# Nanobody design against UPF0178 protein EKK64_01225

The site on UPF0178 protein EKK64_01225, from Pseudomonadota, mixes greasy helical surface with charged side chains and loop backbone. A binder has to cover the nonpolar parts without stranding polar groups away from water. All structures and effects on binding described here are computed, not measured.

Target sequence: MKIYIDADACPKPVKEVIFNIARKATHEIVFVTNQFINLPALPNIRLLQVANTLDAADDEIVKLVENGDLVISNDIPLASQAIEKGAEVITTSGKLFTAQNIKQQLAVRDLMTHLRDNLQITSHSKPFSSQDKRNFANAIQKWLSKKQYEYSTLTQVKKFNDGHDI

Starting nanobody: QVQLQESGGGLVQAGGSLRLSCAASGRLTENTVTGWFRQAPGKEREFVAAITWSGSKTNYADSVKGRFTISRDNAKNTVYLQMNSLKPEDTAVYYCAAVDIRSPDYLDSYWGQGTQVTVSS

A model of the two together, with the target as the first chain:
């Protein structure tokens, strides 16, 4: 079970949260990017550098992702493909994508792409906020705790069924 | 926080008309685009029409151009879809959505519960 990071759109505060998790957990964490980034020297964190082409990081993540993996990305088409392979997806602002909500979000993204191009809508992006950082930290911690509980529950059920100390 | 409520769906014969309404409970702002989507049984949800907050810019799916008109009344915080010359192929659940245009990859979006439109031959 691995955590893949779409690092090209990853804010510094999100990287900080991920680095703190890497120090405390044993999950393999893979940053996928077409750029050099400095990563802490930890045994469970690595860089996967890809070609400098438009979709190279996304394509590599989709190729590598397996059932039960986590993907960190804001890219809706990537999220859809990862969910089809049984992964879970958390955005950098802490939104969880599932099979139930991803199709709606794809439709919204397609609408806004059409409207931006055809109607010349202009806007500035919202800045990444302290609330976004907190939401992300809460979401990924909740995901980690869920996996830890699932493992711990299986271990406790096995010990209980064997008639050992309660 | 914005909540959306659709109304105006129902049963109508082919060639008939319906007007859908999407009332918002929170204030929509100049950063908001509102649109209509529909989902027929066994099909994916598809775009129908969209309107900017000012009402000055609209966009339509090719399948509805010339038959459907989207409009808005900002005093009532409501967006409308006038559907004319309805066809059996227009049968679907119609959903209203509002999207913050500043949101990265448009992740901040709000959806209504949907209203059924059924066009009989």

Numbering is sequential along each chain, not by an antibody scheme. At the start, the binder's framework residues F37, F47 and W111 lie against the target helix bearing V108 and L111, while CDR3 reaches toward target I76, F97 and K126. Each variant is built on the incumbent, the best design so far, and compared with it.

## 1. Positions 57 and 100

K to T at position 57 (CDR2) and D to L at position 100 (CDR3) lower predicted affinity. Binder K57 touches target L119 and hydrogen-bonds to its backbone, while D100 only grazes target K126. Threonine may be too short to replace lysine, but the variant has no reliable placement to confirm this.

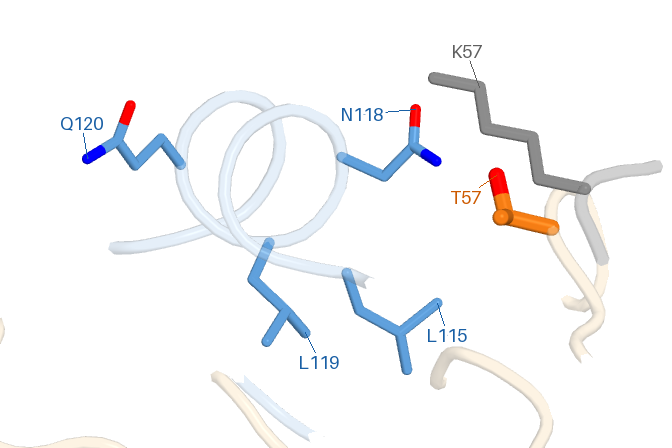
K to T at position 57 near target L115, N118 and L119, with the old side chain gray, the new one orange and target residues blue. Throughout, dashed lines are the polar contacts of just the one model drawn; the text goes by what most predictions agree on, which may be fewer bonds.

## 2. Positions 33, 50, 101 and 107

With V to R at position 33 (CDR1), A to E at 50 (CDR2), and I to L at 101 and L to Y at 107 (CDR3), the variant underperforms in silico. Its docking is uncertain. Binder V33 and A50 originally meet target M112 and L115, so putting charges against these nonpolar residues is a plausible cost, though no change is isolated.

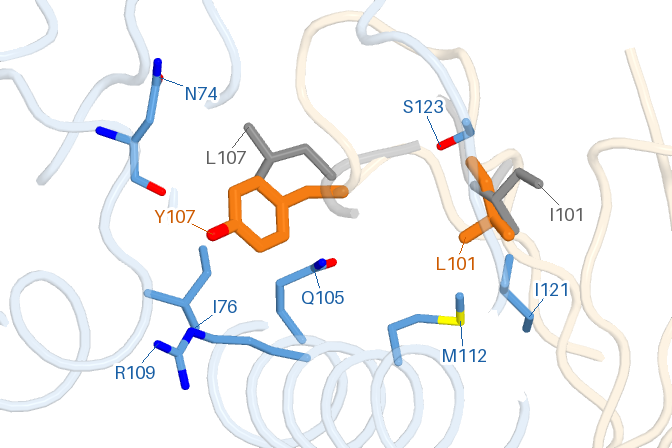
L to Y at 107 and I to L at 101, laid onto the earlier pose, near target I76, M112 and I121.

## 3. Positions 52 and 58

T to P at position 52 and T to S at 58, both in CDR2, leave predicted affinity about level. Binder T52's contact with target I121 disappears, and neither new residue engages the target steadily. New framework contacts with target A107 and V108 may offset this and other losses.

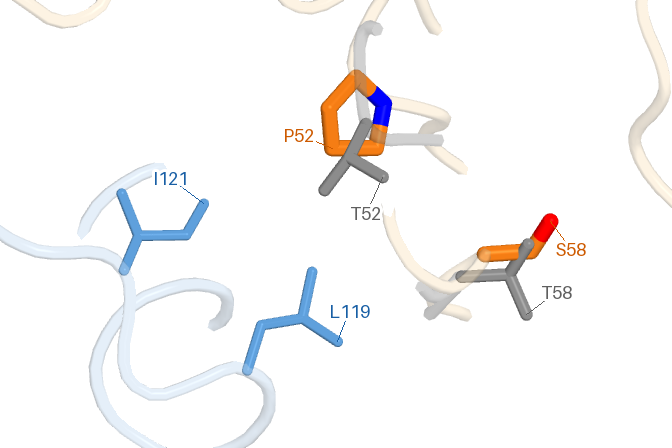
T to P at 52 and T to S at 58, with target L119 and I121.

## 4. Position 31

N to Y at position 31, in CDR1, makes little difference to predicted affinity. Neither side chain holds a contact with the target, so the ring apparently has little to contribute. Binder I101 loses its backbone hydrogen bond to target S123 at no evident cost.

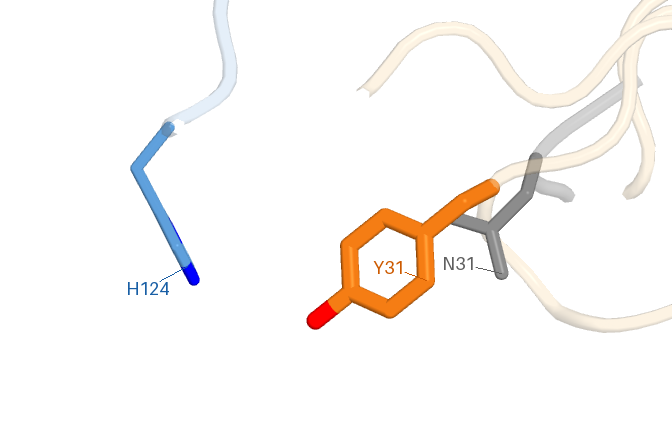
N to Y at 31, with target H124.

## 5. Positions 33, 100, 102 and 107

Predicted affinity falls with V to I at position 33 and three CDR3 changes: D to T at 100, R to I at 102 and L to I at 107. No dependable pose emerges. Binder R102 pairs backbones with target K126, and L107 occupies a patch around target I76, T91 and F97. Added β-branched residues might restrict the loop that makes both contacts.

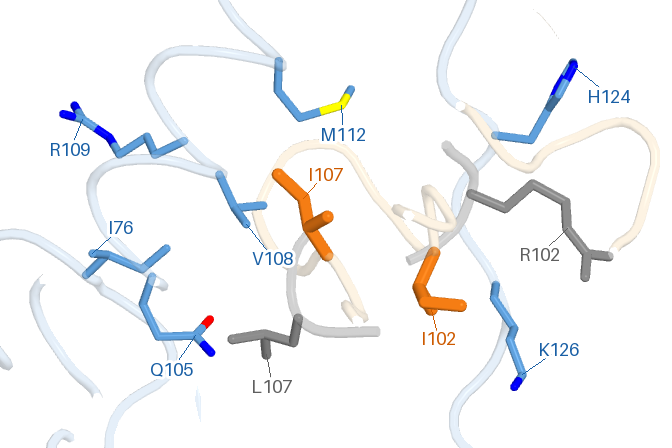
L to I at 107 and R to I at 102, near target I76, M112 and K126.

## 6. Positions 56 and 105

S to G at position 56 (CDR2) and D to G at 105 (CDR3) raise predicted affinity, and this variant becomes the incumbent. Position 56 has no lasting target contact in either form. Binder D105 gives up a salt bridge with target R109 and a hydrogen bond to the I76 backbone, leaving a glycine that merely brushes the surface. Lost contacts do not explain a gain; greater loop freedom might.

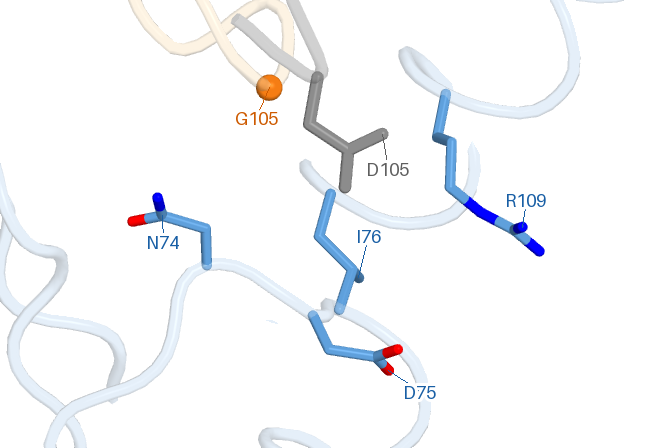
D to G at 105, with target N74, I76 and R109.

## 7. Positions 52, 59, 102 and 106

The variant with T to V at position 52, N to R at 59 (CDR2), R to K at 102 and Y to G at 106 (CDR3) is predicted to bind far worse. In the incumbent, binder N59 hydrogen-bonds to target H114 and touches L115, while Y106 covers target M112. Arginine may be awkward beside that helix, but the complex is too uncertain to assign blame.

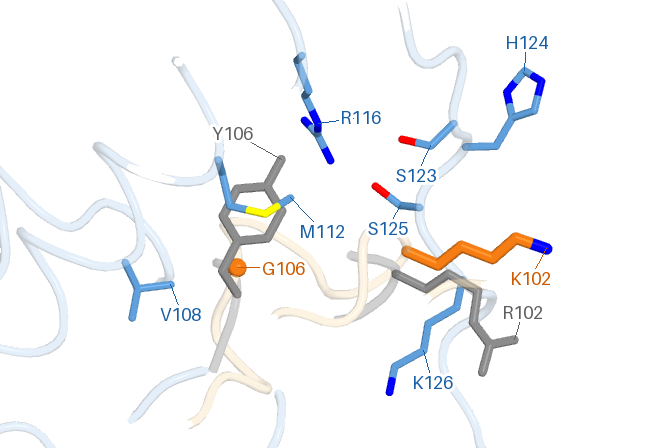
R to K at 102 and Y to G at 106, near target M112, R116 and K126.

## 8. Position 99

V to W at position 99, in CDR3, decreases predicted affinity. Tryptophan keeps valine's contacts with target V108 and M112 and adds L111, but binder I101 loses target S123 and binder S109 loses V108. The large ring probably displaces its neighbours from the target.

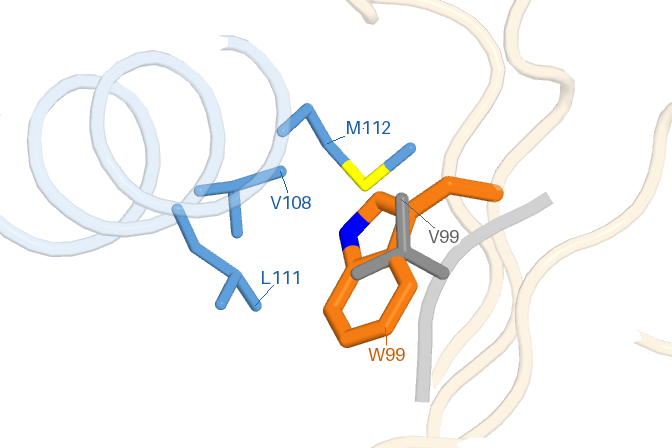
V to W at 99, with target V108, L111 and M112.

## 9. Positions 52 and 107

T to E at position 52 and L to R at 107 give a variant that underperforms in silico. The incumbent's T52 rests against target L119, and its L107 against target T91 and F97. The variant cannot be placed with confidence, but both changes bring charge to largely nonpolar surface, where shedding water is likely costly.

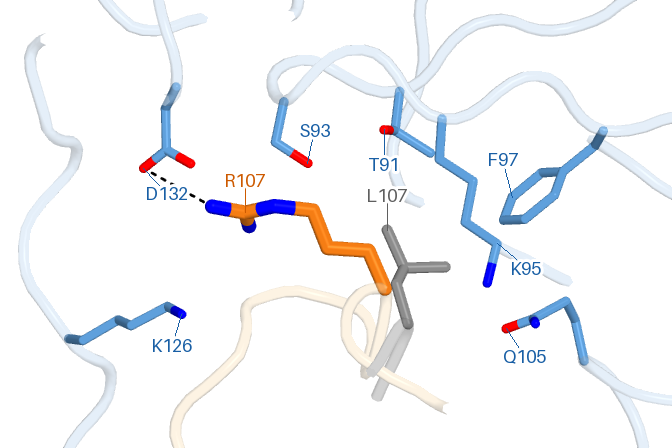
L to R at 107, near target T91, K95 and F97.

## 10. Positions 57, 102, 105 and 107

Combining K to I at position 57, R to E at 102, G to N at 105 and L to G at 107 lowers predicted affinity. The binding geometry is unresolved. Glycine at binder position 107 has no side chain to cover target T91 and F97, and asparagine at 105 reduces backbone freedom; either could contribute.

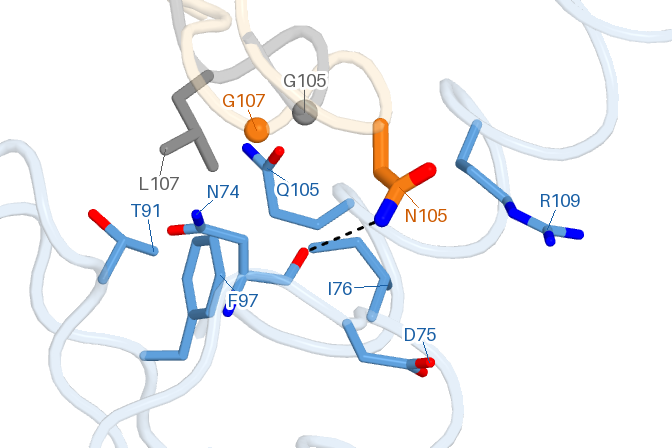
L to G at 107 and G to N at 105, near target I76, T91 and F97.

## 11. Position 50

After A to N at position 50, the design is predicted to bind worse. Alanine sits against target L115, whereas asparagine hardly reaches it, and binder N59 loses that leucine too. A larger, polar group seems ill suited to this nonpolar spot.

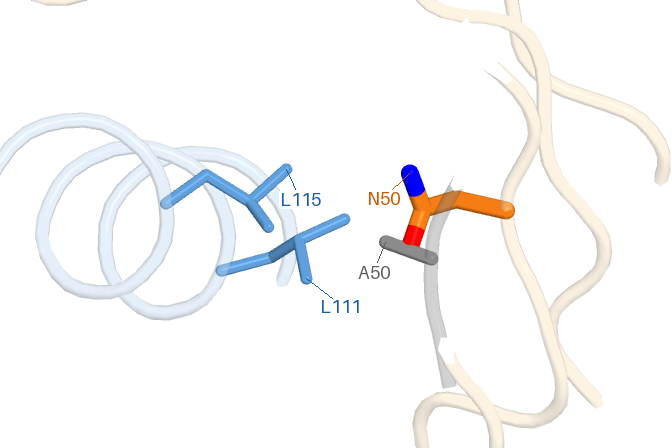
A to N at 50, with target L111 and L115.

## 12. Positions 59, 101, 107 and 109

Predicted affinity increases with N to D at position 59, I to L at 101, L to F at 107 and S to N at 109 (CDR3), and all four are carried forward. Binder F107 spreads beyond target T91 and F97 to N74 and I76, consistent with a ring filling the patch more fully. Binder D59 hydrogen-bonds to target N118 in place of H114, N109 adds a hydrogen bond to target Q105, and L101 keeps target M112. Credit cannot be divided among them.

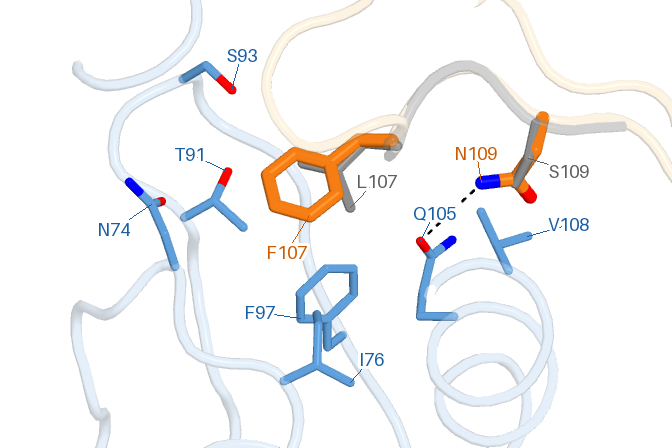
L to F at 107 and S to N at 109, near target I76, F97, Q105 and V108.

## 13. Position 31

N to Y at position 31, on this newer incumbent, leaves predicted affinity essentially unchanged. The tyrosine now reaches target H124, while binder F107 trades target I76 for K95. An extra peripheral contact is evidently not enough, and N31 stays.

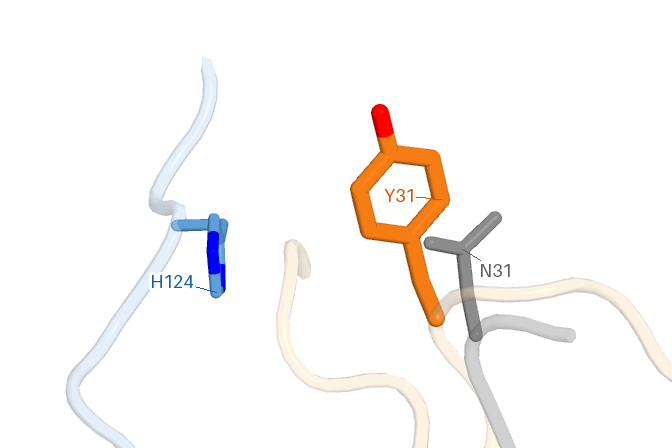
N to Y at 31, beside target H124.

## 14. Positions 58, 103, 107 and 109

With T to F at position 58, S to N at 103 (CDR3), F to W at 107 and N to D at 109, predicted affinity falls. Binder W107 leaves the F97 patch for target V108, R109 and M112. Binder D109 gains a salt bridge with target K95, while positions 58 and 103 hardly engage. Vacating the patch may cost more than the ion pair returns.

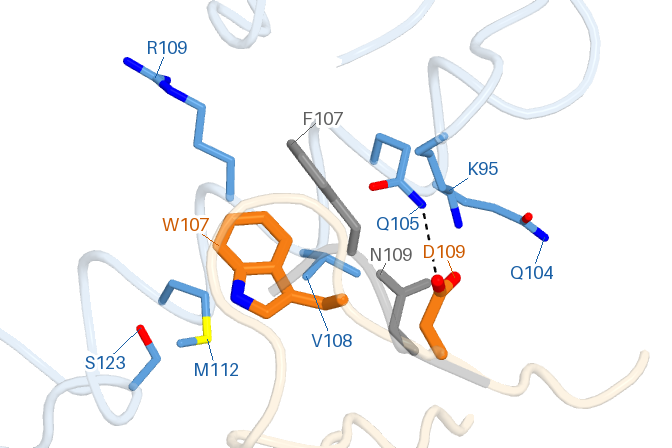
F to W at 107 and N to D at 109, near target K95, V108 and M112.

## 15. Position 104

P to L at position 104, in CDR3, outperforms the incumbent in silico and is kept. Proline only skims target S125 and K126; leucine lies against K126 and forms a backbone hydrogen bond to target N74. The loop rearranges: binder S103 pairs backbones with target H124 and K126, Y106 takes over the F97 patch, and F107 moves to target V108 and M112. Removing proline frees a backbone NH and relaxes the chain, which may allow this fit.

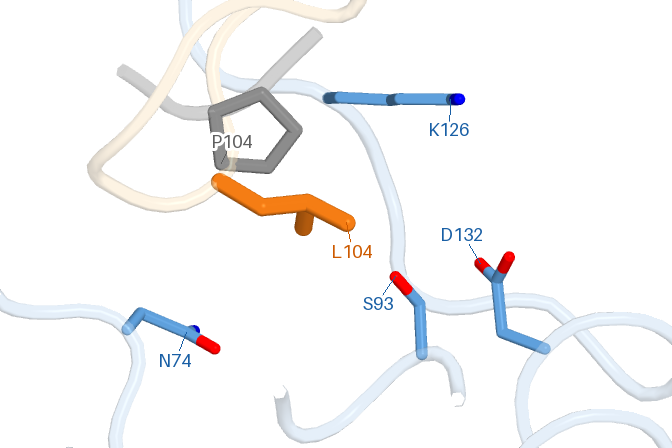
P to L at 104, with the old binder laid onto the new pose, near target N74 and K126.

## 16. Positions 104, 106, 107 and 109

Predicted affinity drops sharply with L to N at position 104, Y to W at 106, F to W at 107 and N to G at 109. No trustworthy arrangement is found. The incumbent's Y106 hydrogen-bonds to target T91 and S93, and tryptophan lacks its hydroxyl. Two adjacent indoles may also crowd the loop.

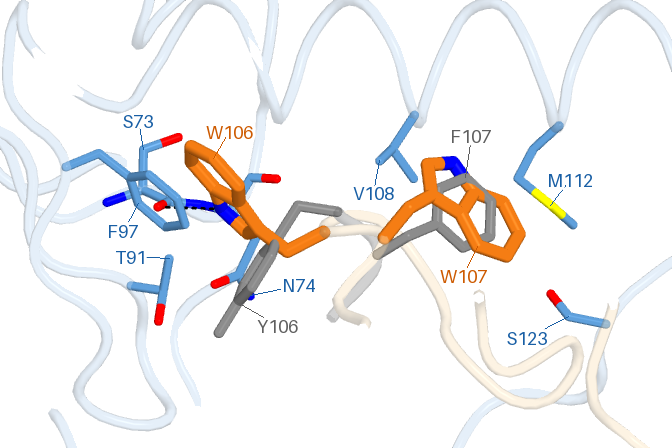
Y to W at 106 and F to W at 107, near target T91, F97 and M112.

## 17. Positions 102 and 106

R to S at position 102 and Y to G at 106 raise predicted affinity, giving a new incumbent. Binder S102 pairs backbones with target K126, which needs no long side chain. G106 makes only glancing contact, and F107 returns to target N74, I76, T91 and F97, suggesting that one ring suffices there. The same glycine appears in variant 7, so either its effect depends on context or other changes drive that loss.

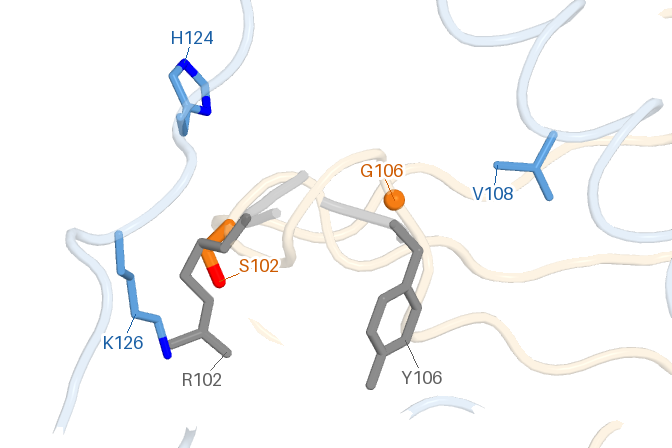
Y to G at 106 and R to S at 102, with the old binder laid onto the new pose, near target V108 and K126.

## 18. Positions 101, 102, 104 and 107

The variant with L to Y at position 101, S to L at 102, L to F at 104 and F to L at 107 is predicted to bind much worse. Binder Y101 adds target L115 and I121, L102 keeps the K126 backbone pairing, F104 shifts to target S93, F128 and D132, and L107 touches the same residues as phenylalanine. Binder D108 loses its salt bridge with target K95, but the contacts do not readily explain so large a fall.

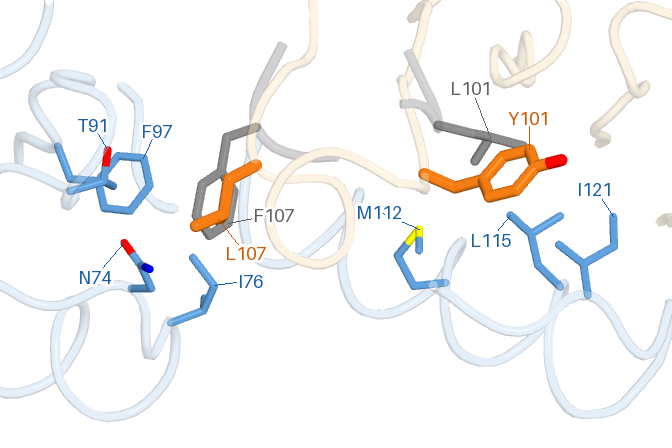
F to L at 107 and L to Y at 101, near target I76, F97, M112 and L115.

## What the predictions favor

Variant 17 is the best design overall. It is predicted to bind far better than the start, with moderate confidence in its interface.

Final nanobody: QVQLQESGGGLVQAGGSLRLSCAASGRLTENTVTGWFRQAPGKEREFVAAITWSGGKTDYADSVKGRFTISRDNAKNTVYLQMNSLKPEDTAVYYCAAVDLSSLGGFDNYWGQGTQVTVSS

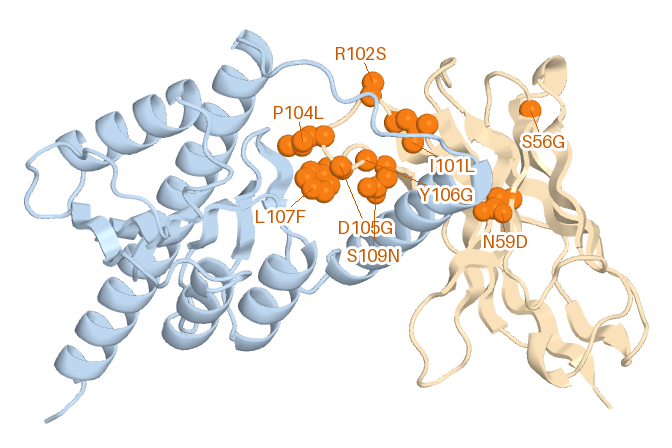
The final complex, with the target pale blue, the binder pale orange and side chains that differ from the start as orange spheres.

The predictions favor nonpolar cover for the target helix: binder F37, F47 and W111 around A107, V108 and L111, with aliphatic V33, V99 and L101 along the same face. They also favor filling the target's N74, I76, T91 and F97 patch, finally with binder F107, although no variant changes that position alone.

Polar partners line the edges: binder E44 with target K103, D108 with K95, D59 with N118, N109 with Q105, and S102 with the K126 backbone. A pliable CDR3 seems helpful, with leucine in place of proline at 104 and glycines at 105 and 106.

The clearest things to avoid are tryptophan at binder position 99 and asparagine at 50. Combined changes also argue, less firmly, against charge facing nonpolar target residues and against tryptophan at 107.